The target was a bacterial transferase hexapeptide repeat protein from Christensenella.

Target sequence: MITKVKGKTPQIDATAFVHKSAVVAGDVILKENASVWPCAVVRGDIGQPILIGKNSNVQDNSVLHTNDEEPLVIGDNVVVGHNANLHSCEIGEGSLIGIGAVVLDGVKIGKNCLVAAGALVTPNKEFPDGSMIMGSPAKATRTLGQKDIDYQRSLVEHYVNEAKEYLETEEEQ

Starting binder sequence: GRSRDYDFARERAREALEWVRENEEDIKESYREWKEENGVGDSEEDFYAFMGEYFDKNDNGFSFAELFFTGEHKEVYRLFVN

The predicted pose of the binder on its target:
């Protein structure tokens, strides 16, 4: 469901995929090949935008929202795993947010990072490019290697291709 | 339209875990040596630093990151620390 809220209509690139059971509301921007999966919620209703970059995916049951002072910015080639909860944070391009992770207000995650499944990234934390971030409360534990970066890109490509198959087989576009 | 199965990443992670189990004894020995060389104990942080290096050095077809997307890293930790 794609809905207007408080005079703002989501700006969705023609190549982007939004599952019919997902909610995309208000001041939301979906770039080329971005995708929003079953039961995900992307709600830009409080005066700050939500941006989802090229090729990025917001997977099943994930919730993206903002406070009234800080936007939510997802860079290009980002994976937001199932059941993630992102609130007013910045996620650098090529990063992966693990299943069930929570990333809170004012957090800035660099390029090619990994937030481990179930991690709690507490407010205003900043992580440089290539950080592997885990725990509750989360901290960086090592730097990602090239094999890790390649894996994360391959997962992005997988979801771009899966979204294209959904667009081709959906009868109600 | 019908939904597709999204378990691709989980299947990859389970295969990586299987590789870890197959190599458990070699990993245990390497971890013991690594801890001595670095003067550290069994903290979760130090274990994952070791395992990341171990995966980076092995041409096993997996990245260590695959274990963190769906949570299998916790199971790996329990194999070697508890």
């Amino acid at each position: 469901m794609i809905t207007k809220v408080k005079g703002k209509t989501p700006q969705i690139d023609a190549t982007a995929f939004v599952h019919k059971s997902a909610v995309v509301a208000g001041d939301v921007i979906l770039k080329e090949n971005a995708s929003v999966w079953p039961c995900a919620v992307v709600r830009g209703d409080i005066g700050q935008p939500i941006l989802i970059g090229k090729n990025s995916n917001v997977q099943d049951n994930s919730v993206l929202h903002t406070n009234d002072e800080e936007p939510l910015v997802i860079g290009d080639n980002v994976v937001v795993g199932h059941n993630a909860n992102l609130h007013s944070c910045e996620i650098g391009e090529g990063s992966l947010i693990g299943i069930g992770a929570v990333v809170l207000d004012g957090v800035k995650i660099g390029k090619n990072c990994l937030v481990a499944a179930g991690a709690l990234v507490t407010p205003n934390k900043e992580f440089p490019d290539g950080s592997m971030i885990m725990g509750s409360p989360a901290k960086a534990t090592r730097t990602l290697g090239q094999k890790d970066i390649d894996y994360q890109r391959s997962l992005v490509e997988h979801y771009v291709n899966e979204a294209k198959e959904y667009l081709e087989t959906e009868e109600e576009q | 339209g019908r939904s597709r199965d999204y378990d691709f990443a989980r299947e990859r992670a389970r295969e990586a875990l299987e590789w870890v189990r197959e190599n458990e004894e070699d990993i245990k020995e390497s971890y013991r040596e690594w801890k001595e060389e670095n003067g550290v104990g069994d903290s979760e942080e130090d274990f994952y630093a070791f395992m990341g290096e171990y995966f980076d050095k092995n041409d096993n077809g997996f990245s260590f990151a695959e274990l963190f997307f769906t949570g299998e890293h916790k199971e790996v930790y329990r194999l070697f620390v508890n």

All structures were computed, and every statement about binding is a prediction drawn from a modelled interface rather than a measurement.

## Design 1: positions 4, 6 and 64

The first design changed arginine 4 to lysine, tyrosine 6 to valine and phenylalanine 64 to aspartate. Arg4 had no lasting contact, Tyr6 lay against the target's Trp37, Pro38 and Asp60, and the Phe64 backbone hydrogen-bonded to its Asp148. The substitutions left an equally good predicted binder, and the starting sequence remained the working design. Val6 met the target's His82, while Asp64 paired with its Arg142 but sat near the like-charged Asp148. Binder Asp56 lost its own bridge to Arg142, so gains and losses may have cancelled.

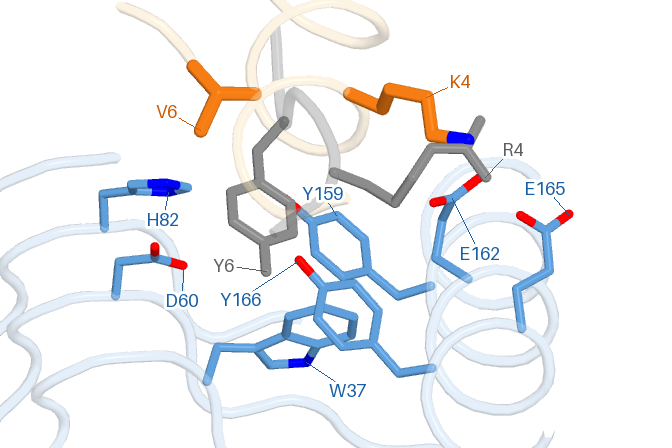
Tyrosine 6 to valine and arginine 4 to lysine, with old side chains gray, new ones orange and target residues, including Trp37, His82 and Glu162, blue. Throughout, dashed lines are the polar contacts of just the one model drawn; the text goes by what most predictions agree on, which may be fewer bonds.

## Design 2: position 58

Changing asparagine 58 to glutamine lengthened a loop residue whose backbone bonded to the target's Lys147. In the modelled complex, the variant bound as favorably as the working design, which was retained. The bond persisted, probably because it did not involve the side chain.

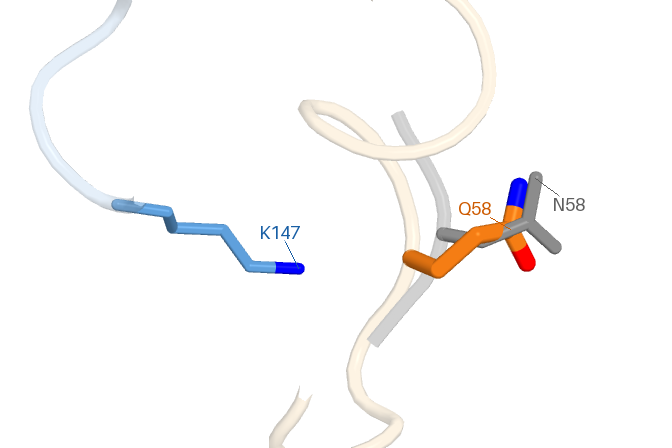
Asparagine 58 to glutamine, beside target Lys147.

## Design 3: positions 4, 5 and 8

This design combined arginine 4 to serine, aspartate 5 to alanine and phenylalanine 8 to tyrosine. Only Phe8 had held steady contacts, with the target's Leu155 and His158. The variant won on predicted affinity and became the working design. Ala5 settled against the target's His158 and Tyr159, its backbone bonding to Glu162, which Ser4 grazed; Tyr8 stayed on His158. Removing a negative charge may have let the first helix approach that glutamate, although no substitution could be credited alone.

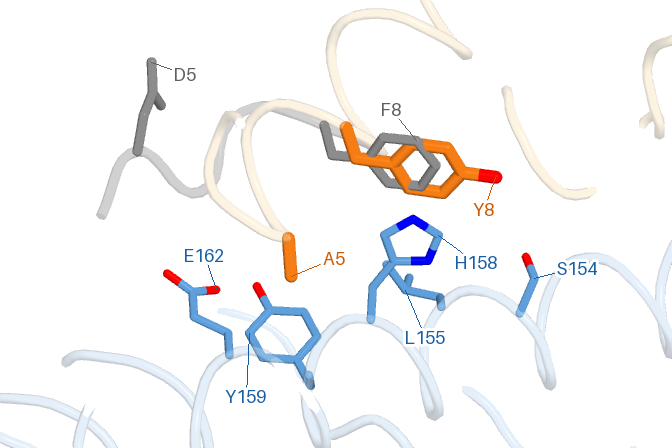
Aspartate 5 to alanine and phenylalanine 8 to tyrosine near target His158, Tyr159 and Glu162, with the old binder laid onto the new pose.

## Design 4: positions 49, 55 and 70

Next came alanine 49 to glutamine, phenylalanine 55 to tyrosine and threonine 70 to tyrosine. These residues had, respectively, brushed the target's Thr141, bonded through the backbone to its Lys147 and rested on its Ile99. For predicted binding, the combination was detrimental and was discarded. Gln49 remained peripheral and Tyr70 stayed on Ile99, but binder residues 55 and 58 both lost their bonds to Lys147, a plausible source of the decline.

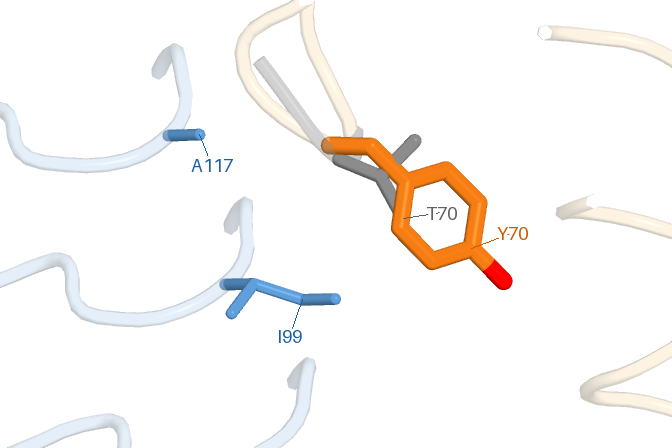
Threonine 70 to tyrosine, with target Ile99 and Ala117.

## Design 5: position 63

The substitution of serine 63 to histidine altered a loop residue nestled against the target's Lys147 and Asp148. The complex was predicted to be less stable, and serine was kept. His63 touched the target's Lys147 and Tyr151, while binder residues 55, 58 and 62 all lost their backbone bonds to the lysine. The bulky ring probably disturbed the arrangement of carbonyls around it.

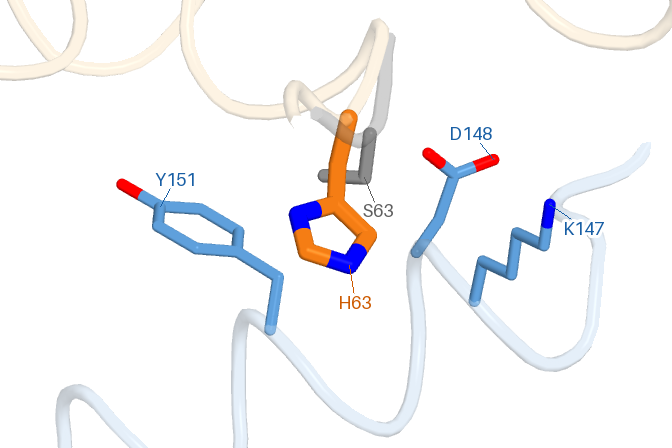
Serine 63 to histidine, among target Lys147, Asp148 and Tyr151.

## Design 6: position 68

Changing phenylalanine 68 to leucine affected a residue seated on the target's Leu114, Ala116, Met132 and Met134 and joined backbone to backbone with its Ala117. The prediction was for more potent binding, and the variant became the working design. Leu68 kept all these partners, so its own contacts did not explain the gain. A smaller aliphatic side chain may have fitted this greasy patch more easily, allowing the contacts that appeared elsewhere: binder Tyr8 with target Leu155, and binder Asn60 with target Lys147.

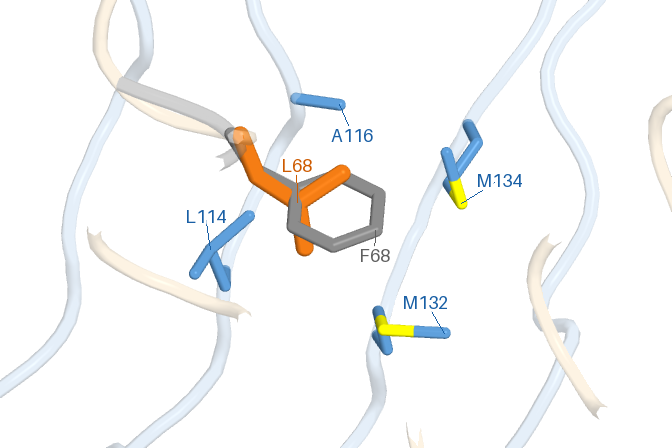
Phenylalanine 68 to leucine, against target Leu114, Ala116, Met132 and Met134.

## Design 7: positions 55, 65 and 69

This design introduced phenylalanine 55 to methionine, alanine 65 to isoleucine and phenylalanine 69 to histidine. Phe55 had bonded to the target's Lys147, Ala65 had adjoined its Asp148 and Tyr151, and Phe69 had lain among its Val79, Gly81, Leu96, Gly98, Ile99 and Leu155. The result was a far weaker predicted binder, which was dropped. Met55 kept its bond, but Ile65 lost a backbone bond to Asp148. His69 hydrogen-bonded to Tyr151 yet packed only on Leu96 and Leu155. A polar ring in a nonpolar pocket and crowding at position 65 could both have contributed.

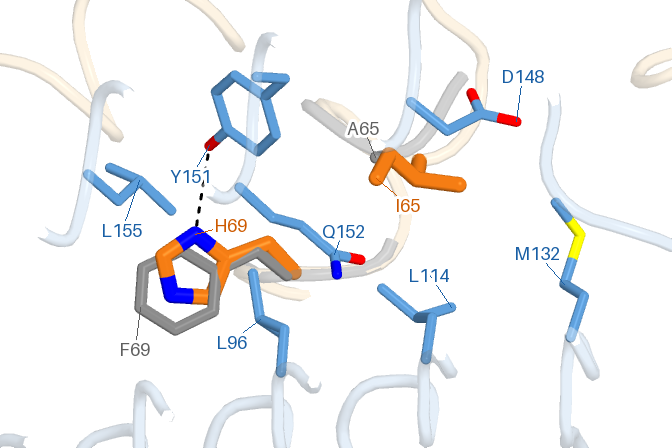
Phenylalanine 69 to histidine and alanine 65 to isoleucine, with target residues including Leu96, Asp148, Tyr151 and Leu155.

## Design 8: position 9

The substitution of alanine 9 to glutamine enlarged a first-helix residue facing the target's Leu155. In the model, the variant bound less favorably than the working design and was not kept. Gln9 still reached Leu155, but binder Tyr6 and Thr70 both came away from the target's Ile99, suggesting that the longer, polar side chain displaced its neighbors.

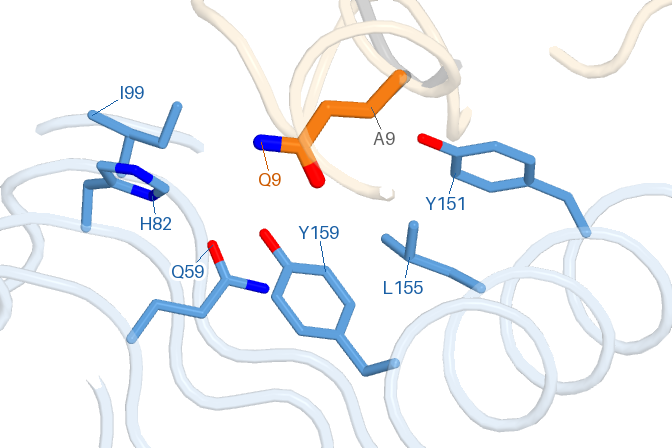
Alanine 9 to glutamine, near target His82, Ile99 and Leu155.

## Design 9: position 62

Changing phenylalanine 62 to leucine replaced a loop residue that met the target's Lys147 only through its backbone. The variant tied on predicted affinity, leaving the working design unchanged. Leu62 preserved that bond, and although binder Asn60 lost its own to Lys147, the aromatic ring appeared dispensable.

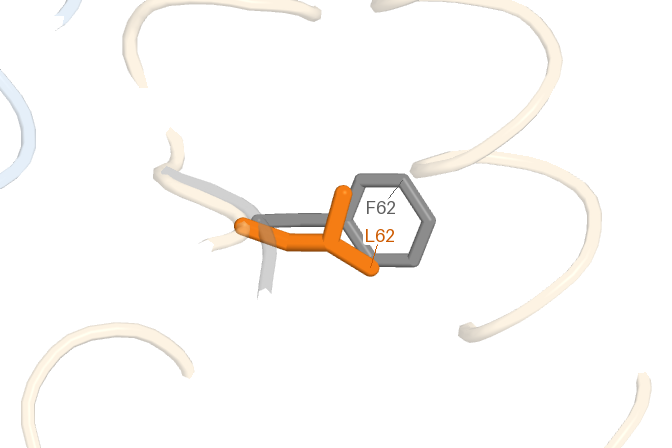
Phenylalanine 62 to leucine, with no target residue close enough to be drawn.

## Design 10: positions 2, 6 and 64

Here the substitutions were arginine 2 to tyrosine, tyrosine 6 to lysine and phenylalanine 64 to arginine. Arg2 had formed a salt bridge with the target's Glu165, Tyr6 had covered its His82 and Ile99, and Phe64 had touched its Met132 and bonded to Asp148. Together they were detrimental to predicted binding and were set aside. Tyr2 found the target's Trp37, Pro38 and Tyr166, and Arg64 formed a salt bridge with Asp148. However, Lys6 left Ile99, and the binder lost Ala5's bond to Glu162 and Asp56's bridge to Arg142, which may have outweighed the gains.

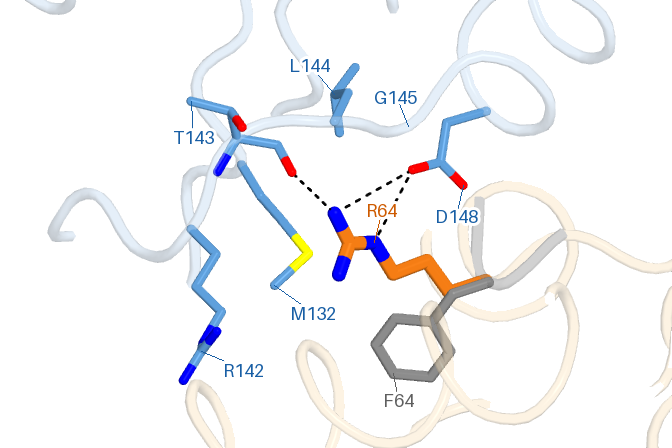
Phenylalanine 64 to arginine, near target Met132, Arg142 and Asp148.

## Design 11: position 2

The substitution of arginine 2 to asparagine removed the charge paired with the target's Glu165. The modelled complex was about equally stable, and the working design stood. Asn2 made no lasting contact, implying that the salt bridge, probably exposed to water near the chain's end, had contributed little.

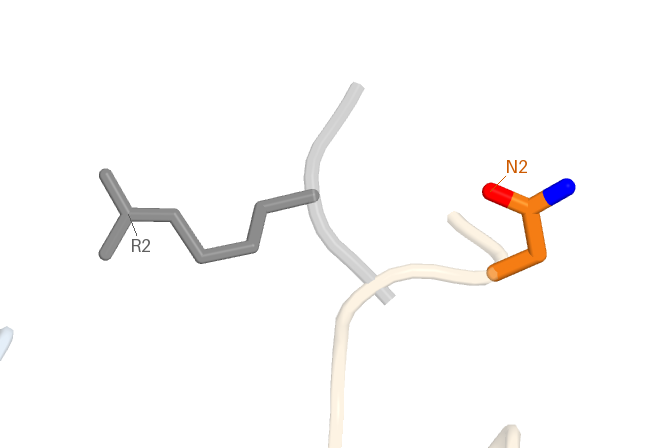
Arginine 2 to asparagine, with the old binder laid onto the new pose and no target residue near enough to be drawn.

## Design 12: positions 9, 49 and 66

This design joined alanine 9 to glycine, alanine 49 to lysine and glutamate 66 to arginine. The original residues had, in turn, contacted the target's Leu155, skimmed its Thr141 and Arg142, and leaned on its Tyr151. Binding was predicted to be less potent, and none was carried forward. Lys49 and Arg66 kept the same neighbors, but Gly9 scarcely reached Leu155, and binder Ala5 and Tyr6 lost contacts. Glycine may have loosened the first helix, though the charge changes could also have mattered.

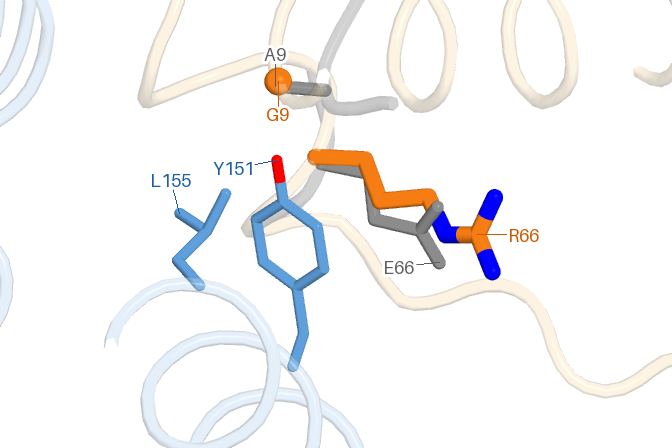
Alanine 9 to glycine and glutamate 66 to arginine, with target Tyr151 and Leu155.

## Design 13: positions 2, 45 and 52

The next substitutions were arginine 2 to tyrosine, glutamate 45 to lysine and glycine 52 to tyrosine. Arg2 had paired with the target's Glu165, Glu45 had rested on its Thr141, and Gly52 had grazed its Arg142. They left a weaker predicted binder, which was not adopted. Tyr2 and Lys45 held no steady contacts, whereas Tyr52 pressed against the target's Met132, Arg142 and Asp148 and added hydrogen bonds. Its bulk may have cost Asp56 its bridge to Arg142 and Asn58 its bond to Lys147, both of which disappeared from the binder.

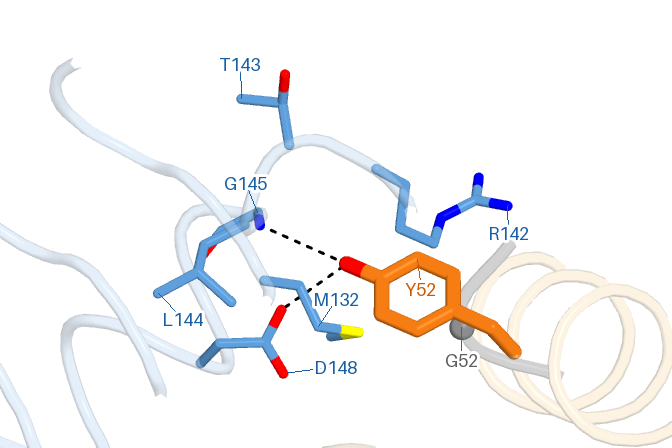
Glycine 52 to tyrosine, among target Met132, Arg142, Gly145 and Asp148.

## Design 14: position 62

Changing phenylalanine 62 to glutamate placed a charge on the residue whose backbone bonded to the target's Lys147. The variant was computed to bind as favorably as the working design, which was retained. The bond survived again, consistent with a side chain that lay clear of the target.

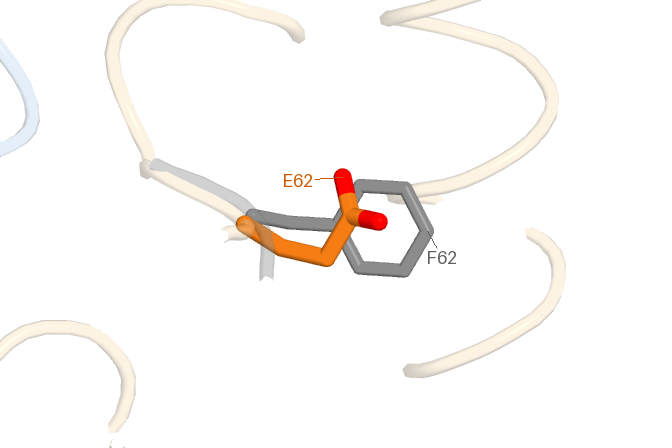
Phenylalanine 62 to glutamate, with no target residue close enough to be drawn.

## Design 15: position 5

The substitution of alanine 5 to serine added a hydroxyl beside the target's His158, Tyr159 and Glu162. The variant lost on predicted affinity, and alanine was kept. Ser5 gained hydrogen bonds to all three, but binder Tyr8 parted from the target's Ser154 and Leu155. The new bonds may not have repaid that loss and the cost of stripping water from a polar group.

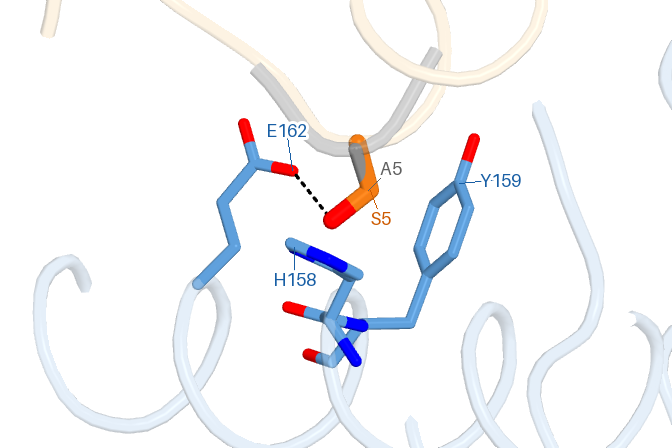
Alanine 5 to serine, beside target His158, Tyr159 and Glu162.

## What the predictions favored

Design 6 was the best overall and was predicted to bind far better than the start. It carried arginine 4 to serine, aspartate 5 to alanine, phenylalanine 8 to tyrosine and phenylalanine 68 to leucine.

Final binder sequence: GRSSAYDYARERAREALEWVRENEEDIKESYREWKEENGVGDSEEDFYAFMGEYFDKNDNGFSFAELLFTGEHKEVYRLFVN

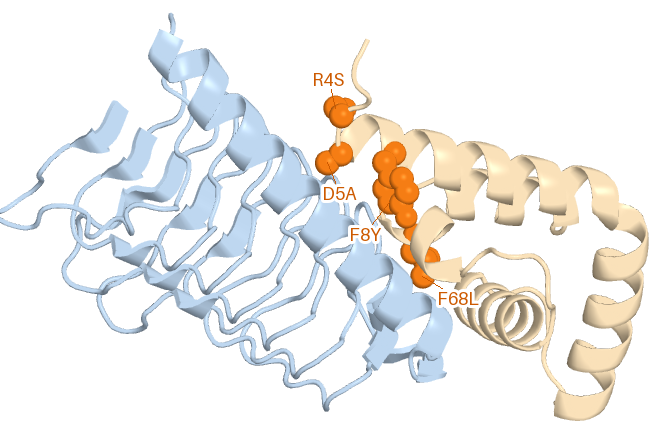
The final complex, with the target pale blue, the binder pale orange and side chains that differ from the start as orange spheres.

The predictions favored a nonpolar center, with binder Leu68 on the target's Leu114, Ala116, Met132 and Met134, and Phe69 in the pocket around its Leu96 and Ile99. Along the target's helix from Leu155 to Glu162, they favored alanine at binder positions 5 and 9, with Tyr8 alongside. Backbone bonds from binder residues 55, 58 and 62 held the target's Lys147, an arrangement that appeared to need a small residue at 63. Side chains at 2, 58 and 62 tolerated the changes tried singly.

The models argued against polar replacements at 5 and 9, bulk at 63 and, less certainly because those substitutions came in groups, bulk at 52 or 65 and a polar ring at 69. Extra hydrogen bonds or salt bridges brought no predicted benefit when established contacts were lost in exchange.